The target was a protein from the BOP clade of grasses that contains a strictosidine synthase conserved region, and this may be just one domain of it: WGLVGGTGLLGIAPSADGAVLVCDADKGLLKLEENGRVTLLASAVEDSTIRFADAAIEASDGTVYFSDASTRFNFDNWFLDFLEYRFTGRLLKYDPCTGKASVVLDSLGFANGVALSPDEAFVVVCETMRFRCLRVWLKGDNAGQAEIFVDNLPGNPDNVRLGSDGHFWIALLPVH

The starting binder was a nanobody, numbered here sequentially along its chain instead of by an antibody scheme: EVQLVESGGGLVQAGGSLRLSCVASGIDIEFHIIAWYRQPPGNERDWVATIAGDVTLYADSVKGRFTVSRDNAKNTLYLQMNSLEPEDTATYYCWDVLTDIWGQGTLVTVSS

Predicted starting complex, target first:
């Protein structure tokens, strides 16, 4: 088991007005605007530094859901999180009205891919180390509740996205 | 050691085309935000284009004339410049936003 892939940019997602959301493992959640301007949206939550922003998705109301894979190790030391087998990952949200990030779920086993349901009734976050993805309800009587969306995946989930067919597609890491 | 090296600059007549290259080492450009900037003689650096993943963005002054592309196997970013005008004369730089590393630049001169 060794380091695979590059350093730096981990996730990219579209945003309103031709902008792009960017997850940077060292800097946090960034926005790349259509005029080339790069803005740091979130680098910390309640004094806890975002050390491993990995994936993001923007809801129709401008709220950004994004993963922080580990709160202990940055991109250069990400493999130490796997070796310690501690669940310090988080699902975060960024509120564009307040300019603040907050915790949606904590204690995740390497929070990675994030996706929204078509009706935005729930958000999905994948736990790479736990071979599963969870969902958090955003609307209705169950708003705020988290549950298993899919478990016992045949590989480590890396990314999840909503397909044009209305189904979720989960990318698995290559076998080593 | 992160390094960006631009090449492909030169003298070209107005209306012509030129392709610039930015070869990266020490990073994997597929996972970085890379931008093209240009500095006209005696002026500040102006943003030209940015690539991030599958997303490309262009300054209004170059839209429709310039195209950014990436060859991940060669770890190289390209800037294809068509319909060049004397106003495009500048030193062109590539910049890795995440590491804040700039290349040395390549001079493009567009003659009338």
């Amino acid at each position: 088991w060794g380091l695979v892939g590059g350093t730096g940019l981990l996730g990219i997602a579209p945003s309103a007005d031709g902008a792009v959301l960017v997850c940077d493992a060292d800097k946090g959640l960034l926005k790349l605007e259509e005029n080339g301007r790069v803005t740091l949206l979130a680098s910390a939550v309640e004094d806890s530094t975002i050390r491993f922003a990995d994936a993001a998705i923007e809801a129709s109301d401008g709220t950004v859901y994004f993963s922080d894979a580990s709160t202990r190790f940055n991109f250069d030391n990400w493999f130490l999180d796997f070796l310690e087998y501690r669940f310090t990952g988080r699902l975060l949200k960024y509120d564009p009205c307040t300019g603040k990030a907050s915790v949606v779920l904590d204690s995740l086993g390497f929070a990675n891919g994030v996706a929204l349901s078509p009706d935005e009734a729930f958000v999905v976050v994948c736990e790479t180390m736990r071979f599963r993805c969870l969902r958090v309800w955003l609307k209705g009587d169950n708003a705020g509740q988290a549950e298993i969306f899919v478990d016992n995946l045949p590989g480590n989930p890396d990314n999840v996205r909503l397909g044009s067919d209305g189904h979720f597609w989960i990318a698995l890491l290559p076998v080593h | 050691e992160v390094q960006l090296v631009e090449s492909g600059g030169g003298l070209v007549q107005a209306g012509g085309s030129l392709r610039l290259s930015c070869v990266a080492s020490g990073i994997d450009i597929e996972f970085h935000i890379i931008a093209w900037y240009r500095q006209p003689p005696g002026n500040e650096r102006d943003w030209v284009a940015t690539i991030a993943g599958d997303v490309t963005l262009y300054a209004d002054s170059v839209k429709g004339r310039f195209t950014v592309s990436r060859d991940n196997a060669k770890n190289t970013l390209y800037l294809q410049m068509n319909s060049l005008e004397p106003e495009d004369t500048a030193t062109y730089y590539c910049w890795d936003v995440l590491t804040d590393i700039w290349g040395q630049g390549t001079l493009v001169t567009v003659s009338s």

The site on the target combined strands and loops. The strands offered a hydrophobic surface that included Ile12, Val20, Val22, Leu30, Leu32 and Val38, along with the acidic Asp24 and Glu33. The loops supplied Thr7, Gly8 and Leu9, as well as Lys27, Glu34 and Asn35. The nanobody met this site with all three of its binding loops, CDR1 to CDR3, and with the framework residue Trp47. Every structure and binding effect we will look at was predicted by computer, and none was measured in an experiment.

## Mutant 1: positions 31 and 52

We began by changing the binder's phenylalanine 31 to isoleucine and alanine 52 to threonine. Phe31, in CDR1, had shared a backbone-to-backbone hydrogen bond with target Leu9, while Ala52, in CDR2, had only brushed target Ile12 and Leu32.

The mutant underperformed the starting design in silico. It could not be placed reliably on the target, so there were no new contacts to inspect. Both new side chains branch close to the backbone, which can crowd a loop, but either change could have been responsible.

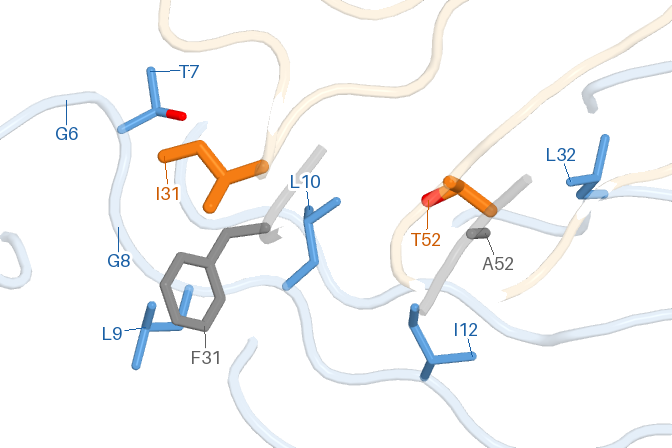
Phenylalanine 31 to isoleucine and alanine 52 to threonine near target Leu9, Ile12 and Leu32, with old side chains in gray, new ones in orange and target residues in blue. These views use one predicted model apiece and draw its polar contacts as dashes; the description keeps to bonds found in a majority of the models.

## Mutant 2: positions 31 and 57

Next came phenylalanine 31 to methionine and leucine 57 to glycine. Phe31 had that backbone bond to target Leu9, and Leu57, in CDR2, had rested against target Leu32 and Glu34.

In silico, this pair also underperformed the start, again without a dependable pose. Glycine has no side chain to cover a hydrophobic neighbor, so exposing target Leu32 was a plausible cost, though the methionine may have contributed.

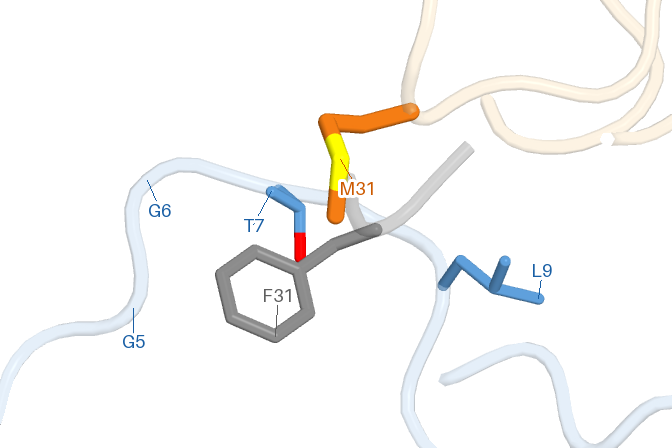
Phenylalanine 31 to methionine, beside target Gly5, Gly6, Thr7 and Leu9.

## Mutant 3: positions 53 and 54

In CDR2, we changed glycine 53 to leucine and aspartate 54 to glutamate. Gly53 had grazed target Leu9 and Ile12, and Asp54 had made no lasting contact.

This mutant outperformed the start in silico by a wide margin and became the running best. Leu53 now nestled against target Leu9 and Ile12, Glu54 just reached Ile12, and the binder's Trp47 lost its contact with target Glu34. Filling the space beside two hydrophobic residues seemed the likeliest benefit, although the leucine was not tested separately. Both changes were carried forward.

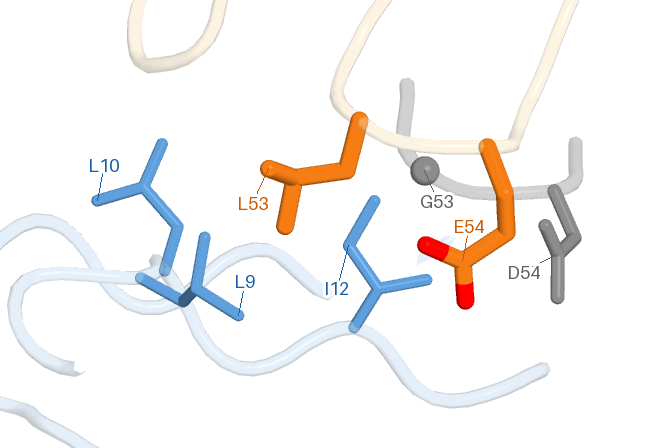
Glycine 53 to leucine and aspartate 54 to glutamate, with target Leu9, Leu10 and Ile12.

## Mutant 4: positions 55 and 98

We then tried valine 55 to alanine and leucine 98 to tryptophan. Val55, in CDR2, had lain against target Ile12 and Val20. Leu98, in CDR3, had touched target Asp24 and made a backbone hydrogen bond to Lys27.

The result underperformed the running best in silico. Ala55 kept target Val20 but lost Ile12. Trp98 leaned on target Asp26 and Lys27, giving up Asp24 and the hydrogen bond, while Trp47 regained target Glu34. Thinner hydrophobic cover at one position and the lost bond at the other may both have mattered.

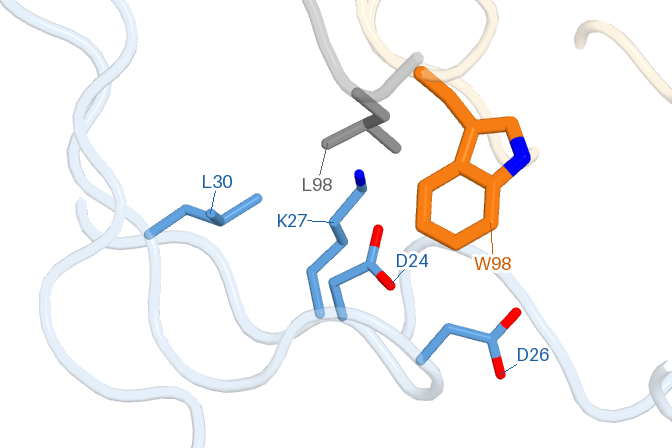
Leucine 98 to tryptophan, among target Asp24, Asp26, Lys27 and Leu30.

## Mutant 5: positions 31 and 53

Here the changes were phenylalanine 31 to isoleucine and leucine 53 to tyrosine. In the running best, Phe31 only skimmed target Leu9, whereas Leu53 sat firmly against Leu9 and Ile12.

The mutant underperformed badly in silico, and no trustworthy pose emerged. A rigid aromatic ring may have fitted poorly where leucine had settled, but the isoleucine could not be ruled out as a cause.

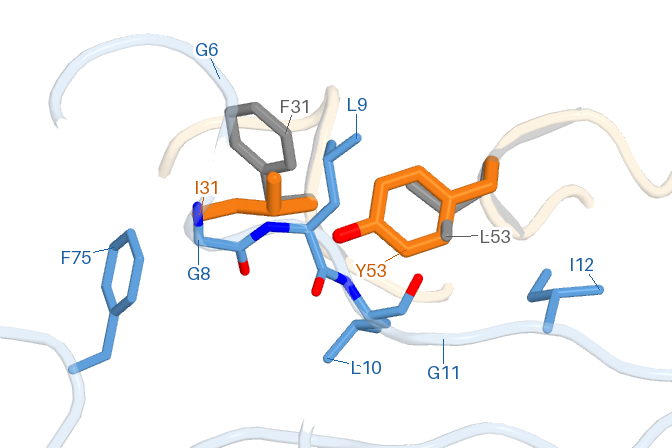
Leucine 53 to tyrosine and phenylalanine 31 to isoleucine, laid onto the earlier design's pose near target Gly8, Leu9 and Ile12.

## Mutant 6: positions 53 and 98

This mutant combined leucine 53 to tryptophan with leucine 98 to glutamate. The first leucine had covered target Leu9 and Ile12, and the second had met target Asp24 and hydrogen-bonded to Lys27.

It greatly underperformed the running best in silico, with its position on the target left uncertain. Tryptophan may have been too bulky at 53, and glutamate at 98 would have brought a negative charge close to target Asp24.

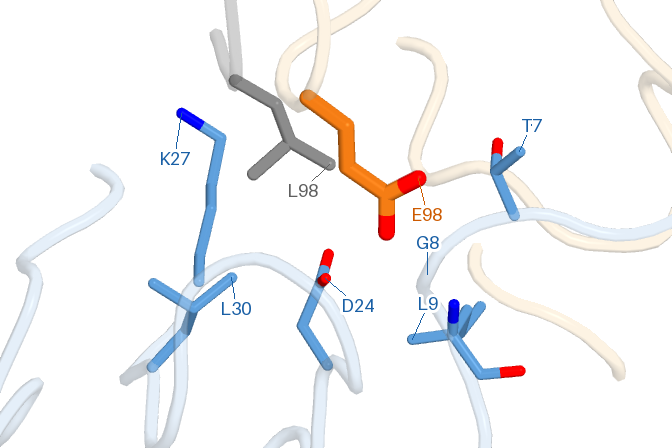
Leucine 98 to glutamate, with target Leu9, Asp24, Lys27 and Leu30.

## Mutant 7: positions 31 and 57

We returned to an earlier pair of positions with phenylalanine 31 to valine and leucine 57 to alanine. Phe31 had made only light contact with target Leu9, while Leu57 had pressed on target Leu32 and Glu34.

In silico, the mutant underperformed by a large margin and gave no convincing pose. Shortening residue 57 had now twice accompanied a loss, suggesting that this patch needed a substantial side chain. On both occasions, however, residue 31 had changed too.

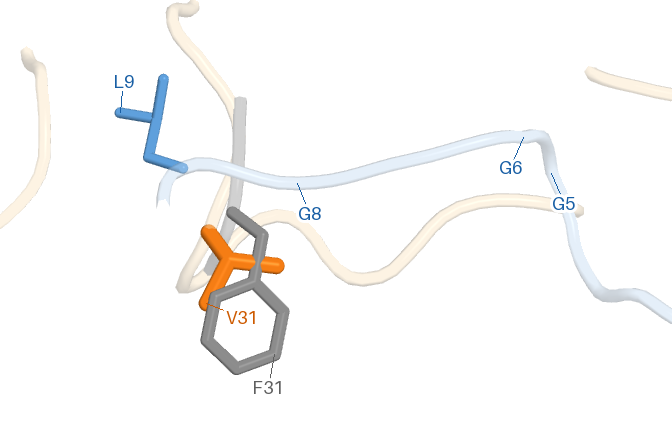
Phenylalanine 31 to valine, next to target Gly5, Gly6, Gly8 and Leu9.

## Mutant 8: positions 53 and 98

The next changes were leucine 53 to lysine and leucine 98 to tyrosine. As before, Leu53 had been seated on target Leu9 and Ile12, and Leu98 had engaged target Asp24 and Lys27.

This combination heavily underperformed in silico, and the complex could not be modelled with confidence. Tyrosine may have been too large for position 98, as tryptophan may have been earlier. The lysine's share in the loss was unclear.

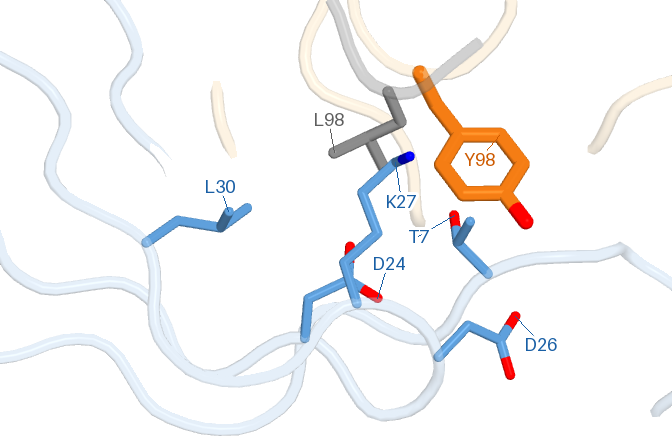
Leucine 98 to tyrosine, surrounded by target Thr7, Asp24, Asp26, Lys27 and Leu30.

## Mutant 9: positions 33 and 57

We changed isoleucine 33 to methionine and leucine 57 to aspartate. Ile33, in CDR1, had made glancing contact with target Val22 and Leu30, and Leu57 had lain across target Leu32 and Glu34.

Against the running best, the mutant underperformed severely in silico, and it had no reliable pose. Aspartate was the more obvious suspect, since it would have replaced hydrophobic cover with a negative charge near target Glu34.

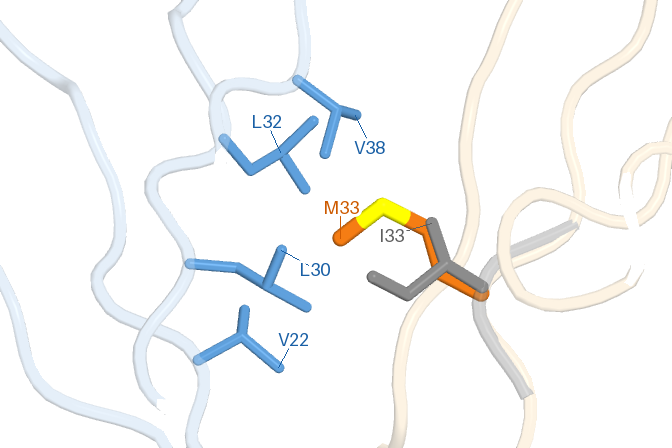
Isoleucine 33 to methionine, laid onto the earlier design's pose with target Val22, Leu30, Leu32 and Val38.

## Mutant 10: positions 31 and 55

Then came phenylalanine 31 to tryptophan and valine 55 to isoleucine. Phe31 had been at the edge of contact with target Leu9, and Val55 had bridged target Ile12 and Val20.

The pair underperformed in silico. Yet Trp31 lay against target Gly8 and restored the backbone bond to Leu9, Ile55 kept both of valine's partners, and Leu98 also reached target Gly8. These contacts did not explain the loss, a reminder that touching more of the target need not improve a prediction.

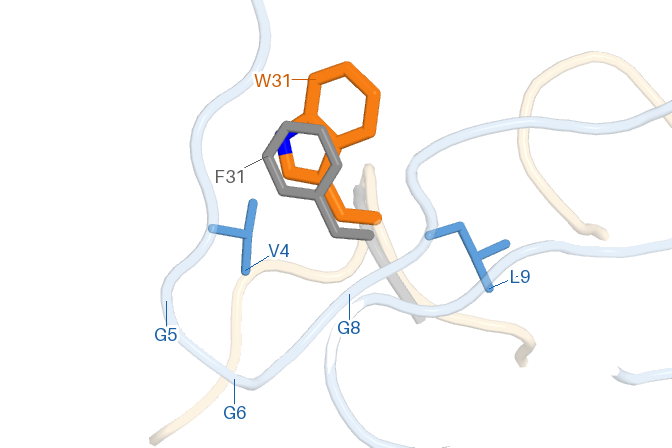
Phenylalanine 31 to tryptophan, alongside target Val4, Gly5, Gly6, Gly8 and Leu9.

## Mutant 11: positions 31 and 33

Within CDR1, we changed phenylalanine 31 to isoleucine and isoleucine 33 to methionine. Both old residues had been loosely engaged, Phe31 with target Leu9 and Ile33 with target Val22 and Leu30.

This mutant outperformed the running best in silico and took its place, so both changes were kept. Ile31 fitted against target Gly8 and made the backbone bond to Leu9. Met33 settled onto target Val22 and Val38, probably helped by its longer, flexible side chain. Each change had already appeared in a losing mutant, so either their earlier partners had been at fault or these two depended on their context.

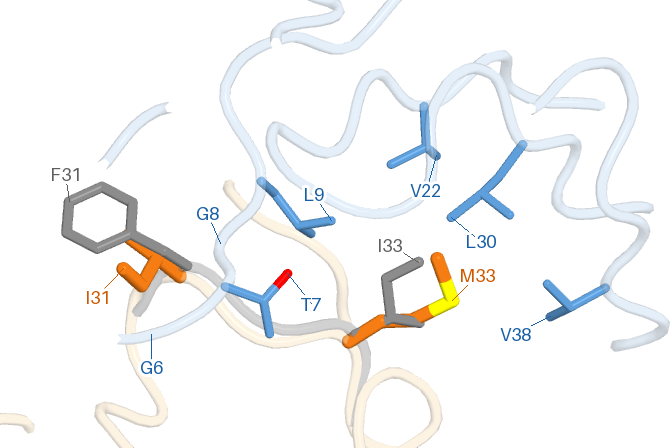
Isoleucine 33 to methionine and phenylalanine 31 to isoleucine, with target Gly8, Leu9, Val22, Leu30 and Val38.

## Mutant 12: positions 31 and 50

From there we tried isoleucine 31 to leucine and threonine 50 to methionine. Ile31 had held target Gly8 and Leu9, and Thr50, in CDR2, had rested on target Leu32.

In silico, the mutant underperformed the new running best by a long way. Leu31 kept isoleucine's contacts and added target Phe75, while Met50 kept target Leu32 and added Gly36. Elsewhere, Val55 gained contact with target Val20, and Leu98 lost target Lys27. The longer residue at 50 may have nudged the binder out of position, but the contacts hardly accounted for so large a drop.

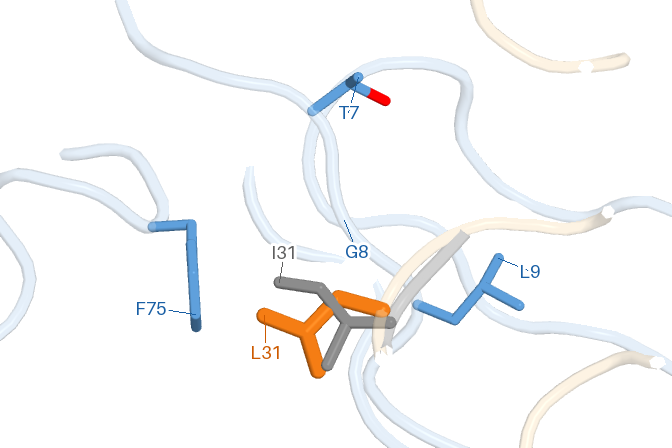
Isoleucine 31 to leucine, near target Thr7, Gly8, Leu9 and Phe75.

## Mutant 13: positions 50 and 58

We next changed threonine 50 to phenylalanine and tyrosine 58 to lysine, both in CDR2. Thr50 had sat against target Leu32, and Tyr58 had only just reached target Glu34.

Here too the mutant sharply underperformed in silico, and no credible pose was found. Lysine might have complemented the nearby acidic residues, but any such benefit was not enough. A second loss with a larger residue at 50 suggested that room there was limited.

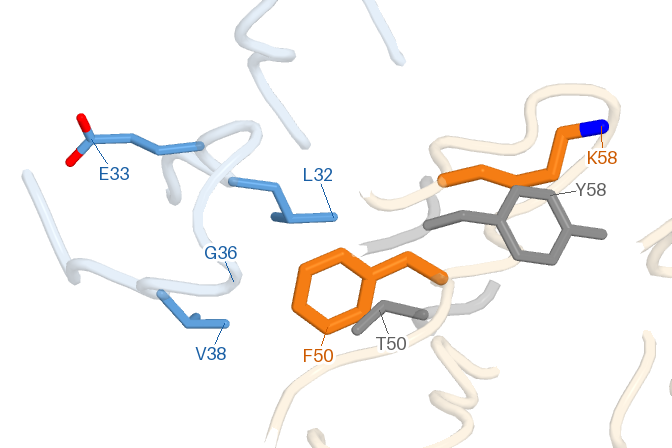
Threonine 50 to phenylalanine and tyrosine 58 to lysine, with target Leu32, Glu33, Gly36 and Val38.

## Mutant 14: positions 57 and 99

This mutant carried leucine 57 to phenylalanine and threonine 99 to arginine. By now Leu57 rested only on target Leu32, and Thr99, in CDR3, had no consistent partner.

It outperformed in silico, and both changes passed into the running best. Phe57 spread across target Val20, Leu32, Glu33 and Glu34, and Arg99 formed a hydrogen bond to target Thr7. Val55 gained contact with target Val20, while Leu98 traded target Leu9 for Leu30. The broad ring probably covered more of the strand surface, and arginine's length let it reach a polar partner, though their contributions could not be separated.

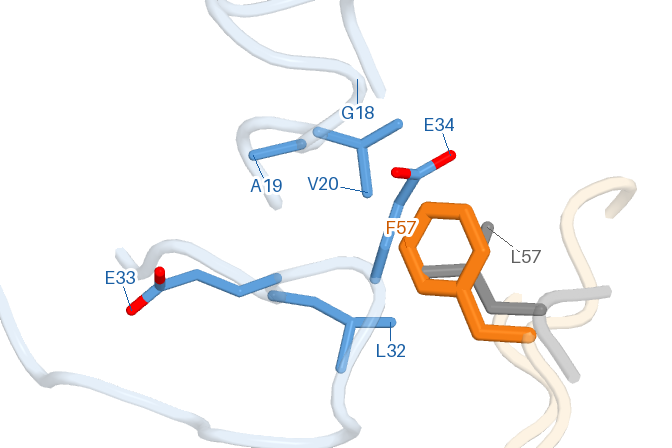
Leucine 57 to phenylalanine, with target Val20, Leu32, Glu33 and Glu34.

## Mutant 15: positions 32 and 53

We changed histidine 32 to alanine and leucine 53 to arginine. The binder's His32, in CDR1, had hydrogen-bonded to the backbone of target Thr7, and Leu53 had lain against target Leu9, Gly11 and Ile12.

The mutant roughly matched the running best in silico, and neither change was kept. Ala32 lost the hydrogen bond and merely brushed target Leu9. Arg53 still lay along target Leu9 and Ile12 and added a hydrogen bond to the Leu9 backbone, while Met33 also reached Leu9. One bond may have compensated for the other. Arginine's hydrocarbon stem apparently stood in for leucine, so positive charge alone was unlikely to explain the earlier loss with lysine.

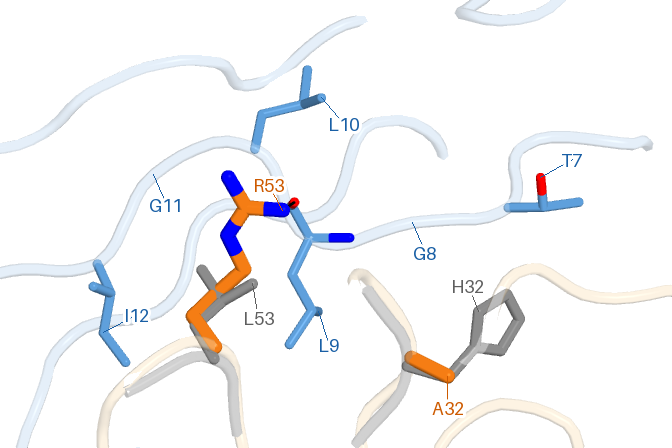
Leucine 53 to arginine and histidine 32 to alanine, with target Thr7, Leu9, Gly11 and Ile12.

## The design and its target

The best design overall was mutant 14, with this sequence: EVQLVESGGGLVQAGGSLRLSCVASGIDIEIHMIAWYRQPPGNERDWVATIALEVTFYADSVKGRFTVSRDNAKNTLYLQMNSLEPEDTATYYCWDVLRDIWGQGTLVTVSS

It differed from the start at Ile31, Met33, Leu53, Glu54, Phe57 and Arg99. It far outperformed the start in silico, although its predicted interface was only moderately confident.

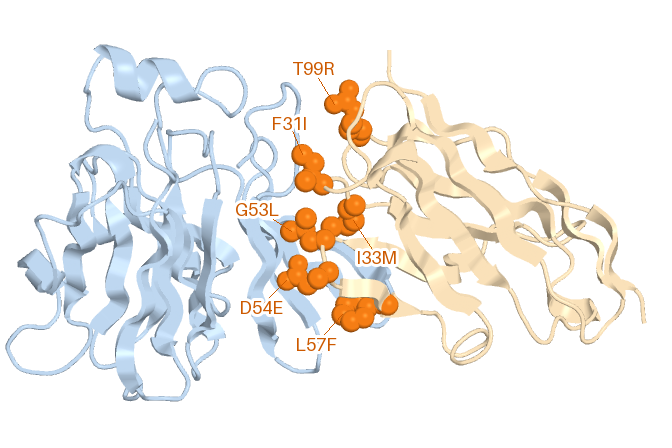
The whole final complex, with the target in pale blue, the binder in pale orange and the side chains that differ from the start as orange spheres.

So what did this target want from a binder? Because the changes came in pairs, the preferences at single positions remained inferences. The predictions chiefly favored well-fitted hydrophobic cover: leucine at 53 over target Leu9 and Ile12, valine at 55 over Ile12 and Val20, a broad phenylalanine at 57 over Val20 and Leu32, and flexible methionine at 33 over Val22 and Val38. The binder's Trp47 and Val97, never varied, added contacts with target Asn35, Gly36 and Val38.

Along the target loop from Thr7 to Leu9, the favored design made hydrogen bonds through the backbone of Ile31 and through His32 and Arg99. Arginine at 53 was tolerated when paired with alanine at 32. The predictions also favored keeping a compact threonine at 50, against target Leu32, and leucine at 98, beside target Asp24, Lys27 and Leu30.

They argued against small or acidic residues at 57, aromatic rings at 53 or 98, glutamate at 98 and extra bulk at 50. Lysine at 53 and replacements for valine at 55 appeared only in losing mutants. Throughout, the predictions favored side chains sized to their patch of the target, and extra contacts alone were no guarantee of improvement.